Biochemist: The target is osmotically-inducible protein Y from Xanthomonadaceae: MAANTESNQPVSDTWITTKVKADLLASSDVSGLDISVETANGIVSLSGDVDNRGQIERATAIARDIEGVQRVDTSQLKVGKNGNRSAGNN

The starting antibody Fv, numbered sequentially along each chain, is: VH: EVKLLESGGGLVQPGGSQKLSCAASGFTFSGYRMSWVRQAPGKGLEWIGEISRSGIIINYTPSLKDKFIISRDNAKNTLYLQMSKVRSEDTALYYCARNIHGGGKYWGQGTTLTVSS VL: DIVMTQAAFSNPVTLGTSASISCRSSKSFTKGNGFQSLYWYLQKPGQSPQLLIYQLSNRASGVPDRFSSSGSGTDFTLRISRVEAEDVGVYYCAQLYLTTLTFGGGTKLEIK

Structure prediction before any mutation:
Amino acid sequence: MAANTESNQPVSDTWITTKVKADLLASSDVSGLDISVETANGIVSLSGDVDNRGQIERATAIARDIEGVQRVDTSQLKVGKNGNRSAGNN
Amino acid sequence: EVKLLESGGGLVQPGGSQKLSCAASGFTFSGYRMSWVRQAPGKGLEWIGEISRSGIIINYTPSLKDKFIISRDNAKNTLYLQMSKVRSEDTALYYCARNIHGGGKYWGQGTTLTVSS
Amino acid sequence: DIVMTQAAFSNPVTLGTSASISCRSSKSFTKGNGFQSLYWYLQKPGQSPQLLIYQLSNRASGVPDRFSSSGSGTDFTLRISRVEAEDVGVYYCAQLYLTTLTFGGGTKLEIK
């Protein structure tokens, strides 16, 4: 990142990755999951196992809400052996 | 020009509730993470917390988590701080700030909350 | 919980000379650890805080190059070369760890 911190300057991919990881850990809905985060050119890629689709949606929303994120790729997130955990509690 | 204007301070009785506002202009408010910081008279800065662009993530100083509620209304370009069960220790100048890489870059002038009987 | 410790007063400095302001963290900062960031702020008398340094060593826009920051582990230093009268105020360090920002107590810069 250059020395210029004005609002019109792009944030670094490293900052994006760090902040996504921090906010995921801060969210009780997803903090127990081992989600890997990588960022390239403002595109955040999430990978790992989750318990249900709602957690994919939550993790996506968290990542999308970080300054500089252009897109979130969740193709590497997999719903684990318990599938849609407790379908009645969606 | 980025402008942040806090309001809603004033005199409040102990045990009461108060809601502070921060009106934003000169930038696309919904694009930025915002924070609240307070400063008691003659004391240093104390970070209260931050709120993400859409408001889905709100992070607080742990010891303050149950006292404050940060929210935002992006349609009104306004950031809020709701306080409950205020005590004399909550007397302070309350600033809002627009974050850059986690740190507040642009700050308002602050609004003073005074808690007294 | 992280505690950031600063002395309340710097050693007084003569205009045009260098000053150093120290900050110690209870949580060790490791350069490869992405969860930590360090900041420096100046609050001039009667004014709102002003961001000087973010992410340990990056100067904020509009901050003169006579301000610099360094450090590792638990010890961090803001250096001000060629101190000017308008540099008077209280300097705060702050550490972001995960999602929580913690300010130090502030160090008042004094001019001889």

Structural biologist: Every structure and binding change here is computed rather than measured.

Biochemist: What comes of tyrosine in place of heavy-chain Ser52?

Structural biologist: That CDR-H2 serine hydrogen-bonds to and packs against target Asp65. The mutant is expected to be a weaker binder. It has no reliable pose; perhaps the ring crowds the aspartate.

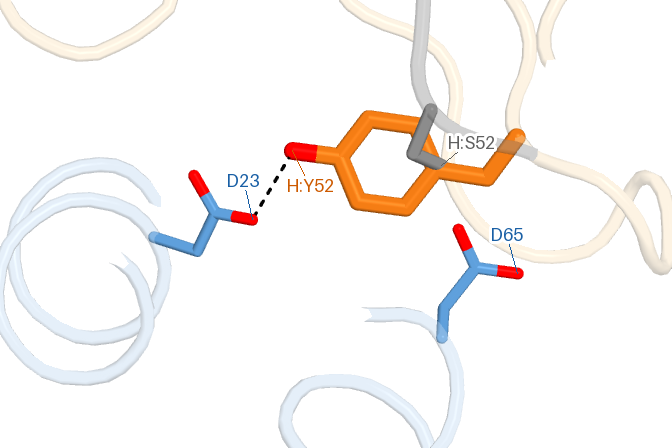
Tyrosine in place of heavy-chain Ser52 near target Asp23 and Asp65, with the old side chain gray, the new orange and target residues blue. Dashes in these pictures mark polar contacts in a single prediction; the text follows the consensus of the predictions, so the two can differ.

Biochemist: And glutamate in place of both heavy-chain His101 and Tyr106?

Structural biologist: In CDR-H3, His101 rests on target Val11 and Trp15, while Tyr106 makes no lasting contact. The calculation favors this pair, which becomes the working design. Glu101 only grazes target Glu67 and Glu106 stays clear, so the contacts leave the gain unexplained.

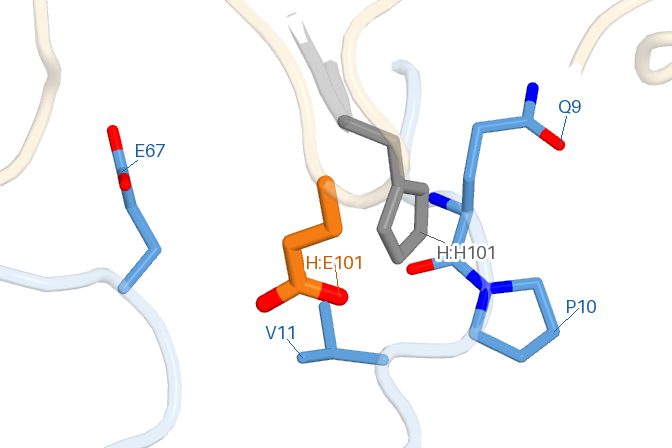
Glutamate in place of heavy-chain His101 near target Val11 and Glu67, with the old binder overlaid on the new pose.

Biochemist: What about histidine in place of heavy-chain Arg53, with phenylalanine in place of light-chain Ser37?

Structural biologist: Arg53 hydrogen-bonds to the target's Arg64 backbone and lies against Asp65; Ser37 has no regular partner. A much weaker binder is expected, with no dependable pose. Histidine may lack arginine's reach, though either substitution could be responsible.

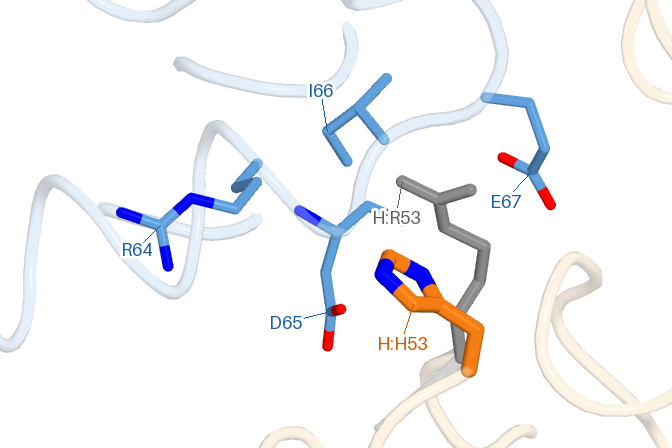
Histidine in place of heavy-chain Arg53, overlaid on the earlier pose near target Arg64 and Asp65.

Biochemist: Suppose we put threonine in place of heavy-chain Tyr32 and Ile56?

Structural biologist: Tyr32 brushes target Glu67. Ile56 covers target Ala61, Ile62 and Asp65, and its backbone hydrogen-bonds to Arg58. The calculation strongly disfavors this mutant and finds no convincing pose. A smaller, polar residue may cover that partly hydrophobic helix face poorly.

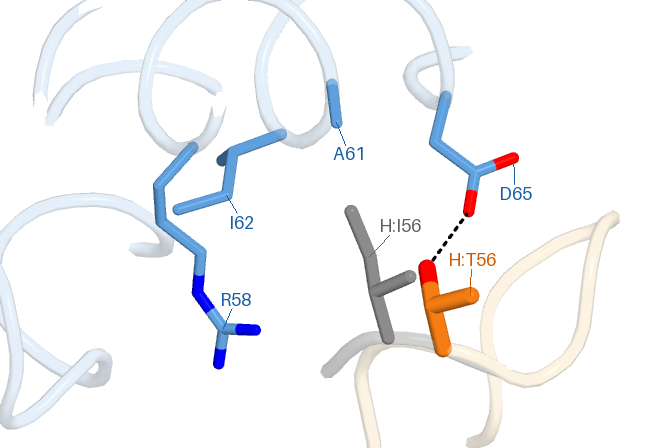
Threonine in place of heavy-chain Ile56 near target Arg58, Ala61, Ile62 and Asp65.

Biochemist: How about valine in place of heavy-chain Arg53 and Ile57, plus phenylalanine in place of light-chain Tyr54?

Structural biologist: Arg53 holds the target's Arg64 backbone, Ile57 meets target Asp23 and Ile62, and framework Tyr54 has no consistent contact. This is expected to be a far weaker binder. Its placement is uncertain, and losing arginine's hydrogen-bond donors is one possible cause.

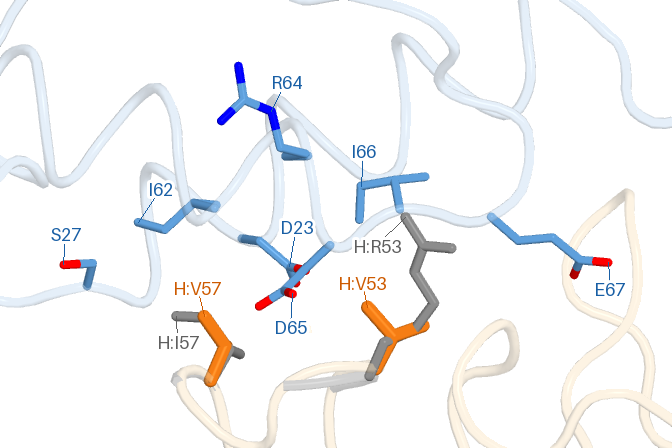
Valine in place of heavy-chain Arg53 and Ile57 near target Asp23, Ile62, Arg64 and Asp65.

Biochemist: What does histidine do in place of light-chain Leu96?

Structural biologist: That CDR-L3 leucine sits against target Trp15. Histidine is favored by the calculation and joins the working design. It barely reaches target Lys19, but heavy-chain Thr28 and Tyr32 now engage target Glu6, while heavy-chain Asn59 loses its bond to target Asp23. The benefit may be indirect.

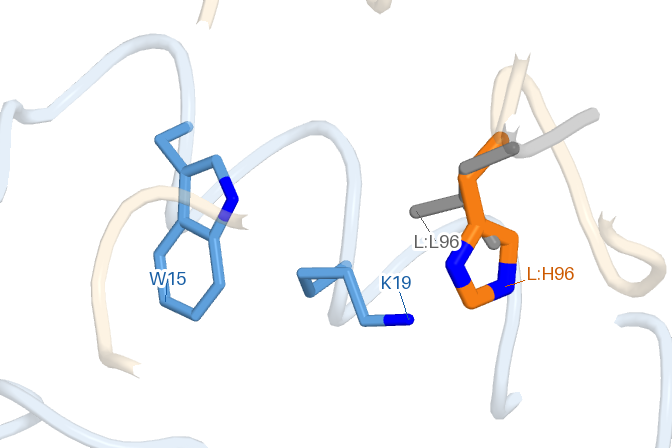
Histidine in place of light-chain Leu96 near target Trp15 and Lys19.

Biochemist: Take tryptophan in place of heavy-chain Arg33, valine in place of Ile57 and tyrosine in place of Ile100, all on that chain.

Structural biologist: Arg33 salt-bridges target Asp23 and bonds through its backbone to Glu67, but sits near the like-charged Lys19. Ile57 touches target Asp23, Ser27 and Ile62; Ile100 touches target Gln9. The mutant is expected to be a stronger binder, and all three carry forward.

In a shifted pose, Trp33 packs on target Lys19, Asp65 and Ile66 and hydrogen-bonds to the Asp65 backbone. Val57 keeps target Ile62, while Tyr100 bonds to the target's Pro10 backbone and rests on Val11. Relieved repulsion and broader packing plausibly help, though no substitution is isolated.

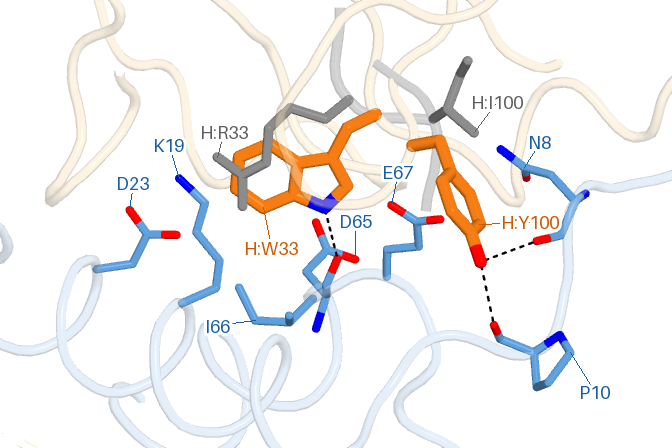
Tryptophan in place of heavy-chain Arg33 and tyrosine in place of heavy-chain Ile100 near target Pro10, Lys19, Asp65 and Ile66.

Biochemist: And phenylalanine in place of heavy-chain Trp33 and light-chain Tyr97, with histidine in place of heavy-chain Gly102?

Structural biologist: Trp33 has those new contacts, Gly102 skims target Trp15 and Glu67, and Tyr97 has no steady partner. The calculation heavily disfavors the combination. The pose moves, taking Phe33 to target Asp23, Ser27 and Ile62; the other two make no lasting contact. Losing the indole's hydrogen bond may contribute.

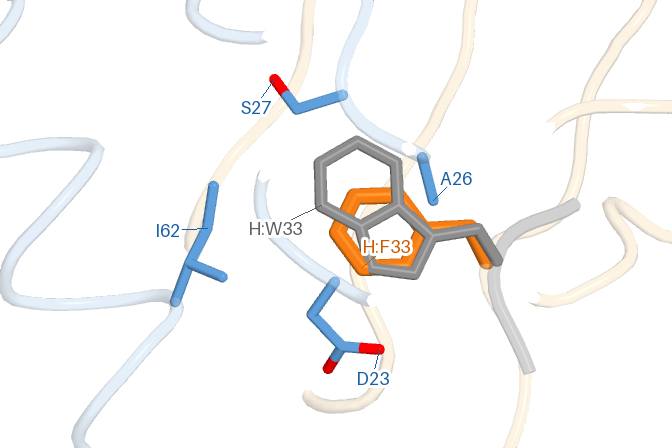
Phenylalanine in place of heavy-chain Trp33 near target Asp23, Ser27 and Ile62, with the old binder overlaid on the new pose.

Biochemist: What about arginine in place of heavy-chain Tyr32?

Structural biologist: The tyrosine now just brushes target Glu6 and Ser7. A weaker binder is expected. Arg32 salt-bridges target Glu67, but heavy-chain Glu101 loses its hold on the target's Ser12 backbone and Trp15, which may outweigh the new charge pair.

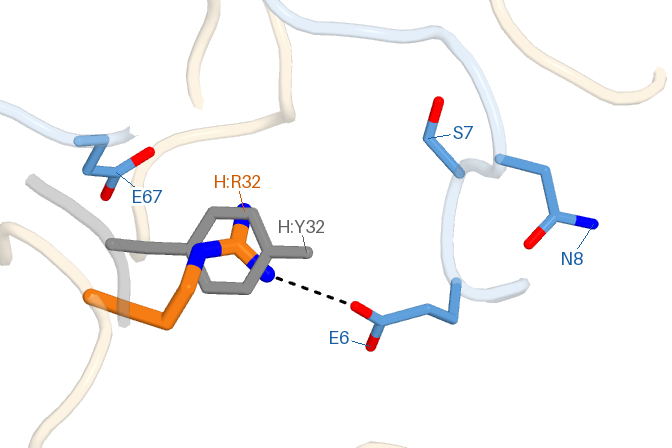
Arginine in place of heavy-chain Tyr32 near target Glu6, Ser7 and Glu67.

Biochemist: How does serine in place of heavy-chain Tyr100 fare, with alanine in place of heavy-chain Gly102?

Structural biologist: Tyr100 engages target Pro10 and Val11; Gly102 lightly touches target Trp15 and Glu67. This pair is strongly disfavored by the calculation. Ser100 loses contact, probably being too short to reach that loop, and Ala102 only grazes target Gln9.

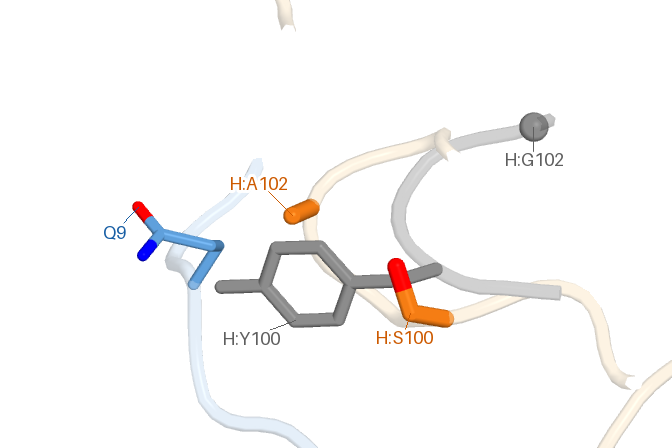
Serine in place of heavy-chain Tyr100 and alanine in place of heavy-chain Gly102 near target Gln9, with the old binder overlaid on the new pose.

Biochemist: Consider arginine in place of heavy-chain Tyr32, glutamine in place of heavy-chain Asn59 and phenylalanine in place of light-chain Leu98.

Structural biologist: Tyr32 skims target Glu6 and Ser7, Asn59 again hydrogen-bonds to target Asp23, and Leu98 brushes target Lys19 and Ala22. Expect a much weaker binder. The pose shifts: Phe98 packs on target Ala22 and Leu25, but Gln59 loses the hydrogen bond and Arg32 hardly meets target Glu67. Arginine alone costs less, suggesting the others add to the loss.

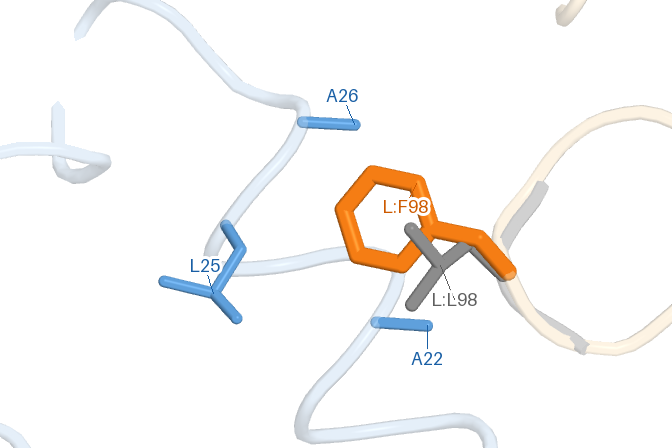
Phenylalanine in place of light-chain Leu98 near target Ala22, Leu25 and Ala26.

Biochemist: In the heavy chain, what about histidine in place of Tyr32, valine in place of Ile56 and tryptophan in place of Gly102?

Structural biologist: Ile56 packs on target Ala61 and Asp65, while the other two touch only lightly. The calculation disfavors this mutant by a wide margin. His32 bonds to target Glu67 and Val56 adds target Ile62, yet the pose moves and heavy-chain Glu101 leaves target Val11, Ser12 and Trp15. Trp102 grazes those same residues and may displace it.

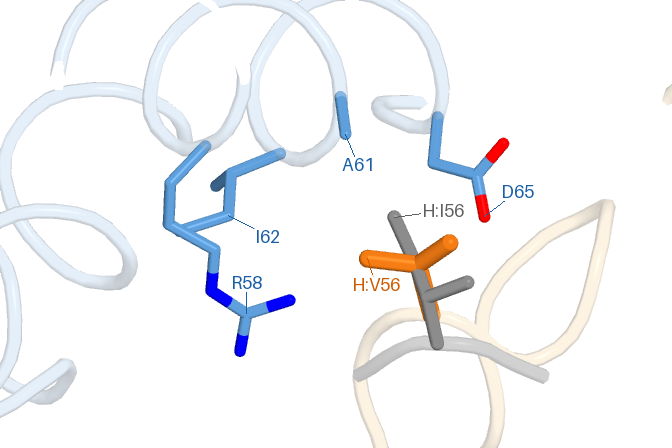
Valine in place of heavy-chain Ile56 near target Ala61, Ile62 and Asp65.

Biochemist: And serine in place of heavy-chain Arg98, with arginine in place of light-chain Thr99?

Structural biologist: Arg98 brushes target Glu6 and Ser7; Thr99 rests on target Ala22 and Asp23. The mutant is expected to be a far weaker binder. Ser98 loses touch, Arg99 moves to target Ala26, and the shifted heavy chain gives up some Asp65 and Ile62 contacts. Arginine may be too long for threonine's spot.

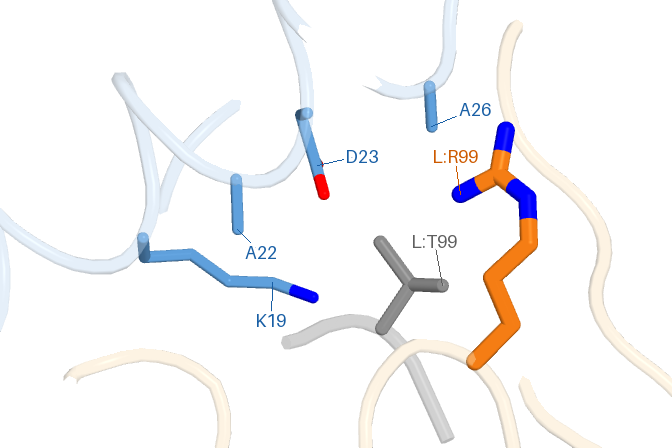
Arginine in place of light-chain Thr99 near target Ala22, Asp23 and Ala26.

Biochemist: What of valine in place of heavy-chain Ser52 and tyrosine in place of light-chain Asn33?

Structural biologist: Ser52 bonds to target Asp65, and Asn33 barely meets target Thr14. The calculation strongly disfavors the pair, leaving no trustworthy pose. Valine cannot supply serine's hydrogen bond, which may be part of it.

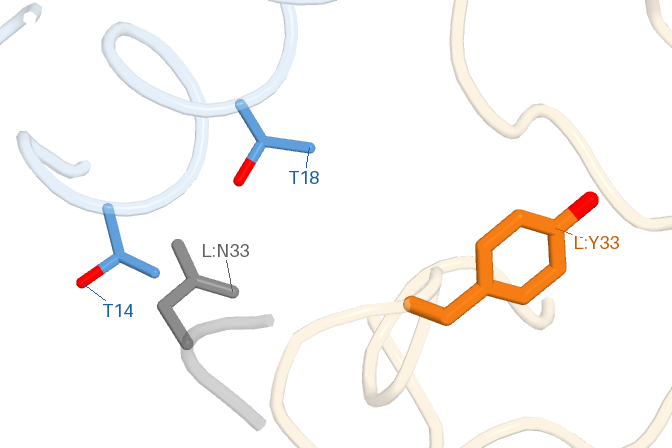
Tyrosine in place of light-chain Asn33, overlaid on the earlier pose near target Thr14 and Thr18.

Biochemist: And asparagine alone in place of heavy-chain Ser52?

Structural biologist: It replaces the same hydroxyl beside target Asp65. A much weaker binder is expected, without a settled pose. Asparagine can donate hydrogen bonds, so polarity alone seems insufficient.

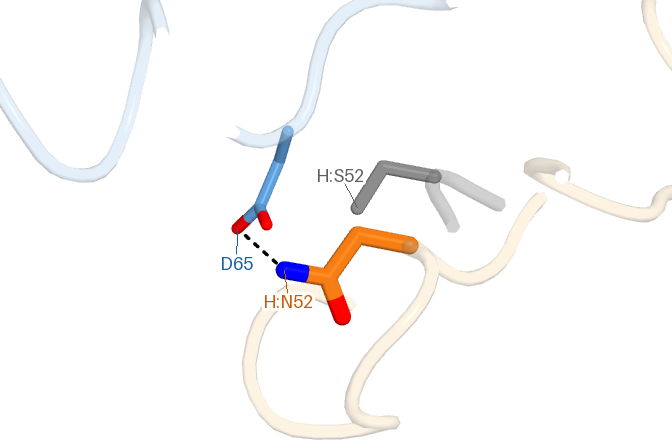
Asparagine in place of heavy-chain Ser52 near target Asp65.

Biochemist: What about threonine in place of heavy-chain Ser52, with tyrosine in place of heavy-chain Ile56?

Structural biologist: Both original residues contact target Asp65, and Ile56 also covers Ala61. This mutant is sharply disfavored by the calculation and cannot be placed confidently. Threonine keeps a hydroxyl, but its methyl or the tyrosine ring may crowd the helix.

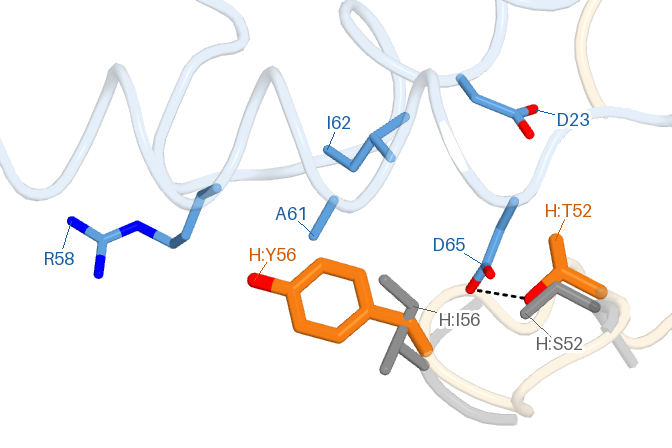
Threonine in place of heavy-chain Ser52 and tyrosine in place of heavy-chain Ile56 near target Ala61, Ile62 and Asp65.

Biochemist: How does lysine do in place of heavy-chain Ser54?

Structural biologist: Ser54 hydrogen-bonds to target Asp65 through both backbone and side chain. Lysine is expected to make a far weaker binder. No reliable pose emerges; despite its complementary charge, it probably cannot reproduce that short-range grip.

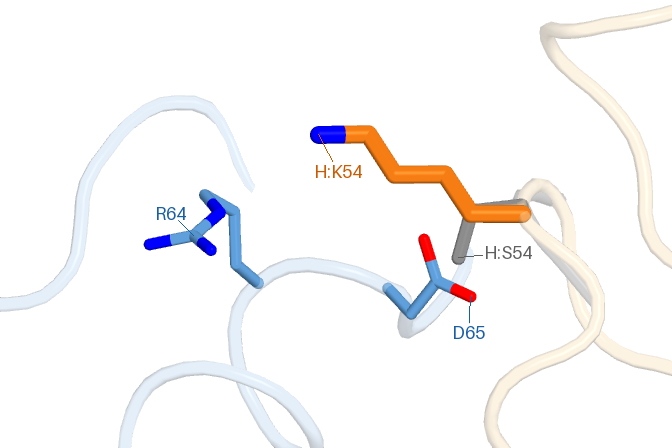
Lysine in place of heavy-chain Ser54, overlaid on the earlier pose near target Arg64 and Asp65.

Biochemist: And threonine in place of light-chain Lys31, with leucine in place of light-chain Phe35?

Structural biologist: In CDR-L1, Lys31 has no lasting contact, while Phe35 lies on target Thr14, Trp15 and Thr18. The calculation favors this mutant, making it the working design. Leu35 keeps those partners and Thr31 packs on target Thr18. Heavy-chain Arg98 also salt-bridges target Glu6, and light-chain His96 bonds to target Lys19. The smaller side chains may allow closer seating.

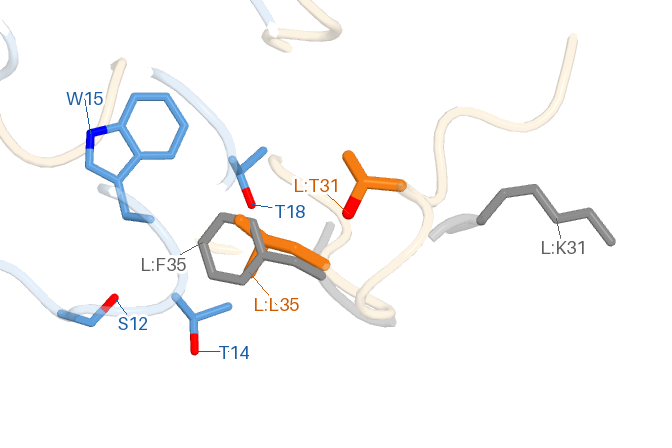
Threonine in place of light-chain Lys31 and leucine in place of light-chain Phe35 near target Thr14, Trp15 and Thr18.

Biochemist: Which design comes out best overall?

Structural biologist: That one, with a confidently predicted interface, is expected to be a much stronger binder than the start: VH: EVKLLESGGGLVQPGGSQKLSCAASGFTFSGYWMSWVRQAPGKGLEWIGEISRSGIVINYTPSLKDKFIISRDNAKNTLYLQMSKVRSEDTALYYCARNYEGGGKEWGQGTTLTVSS VL: DIVMTQAAFSNPVTLGTSASISCRSSKSFTTGNGLQSLYWYLQKPGQSPQLLIYQLSNRASGVPDRFSSSGSGTDFTLRISRVEAEDVGVYYCAQHYLTTLTFGGGTKLEIK

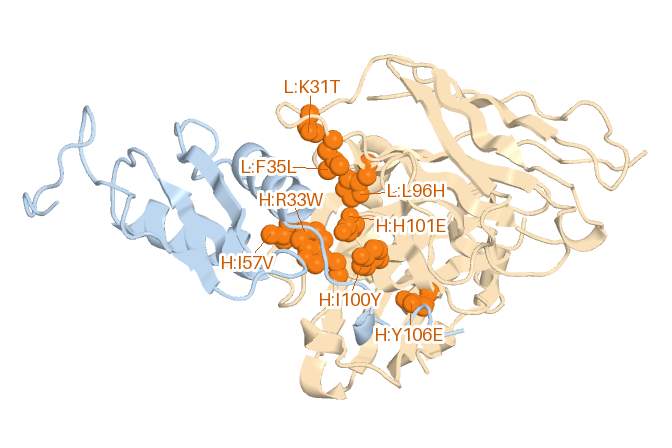
The final complex, with the target pale blue, the binder pale orange and side chains that differ from the start as orange spheres.

Biochemist: So what does this target want?

Structural biologist: The predictions favor surrounding target Asp65 with small hydroxyls at heavy-chain 52 and 54, an arginine at 53 reaching the target backbone, and aliphatic residues at 56 and 57 over Ala61 and Ile62. Target Lys19 is met by heavy-chain Trp33 and Glu50 and light-chain His96, and target Asp23 by heavy-chain Asn59.

Heavy-chain Tyr100 and Glu101 hydrogen-bond to the target's Pro10 to Ser12 loop, with heavy-chain Arg98 paired to Glu6. Modest side chains at light-chain 31, 35, 98 and 99 cover the helix from target Thr14 to Ala22. Several of these preferences rest on combined substitutions.

The calculation argues against replacing either serine, and against new contacts that cost Glu101 its grip. Enlarging heavy-chain Gly102 also looks unpromising, though it is never changed alone.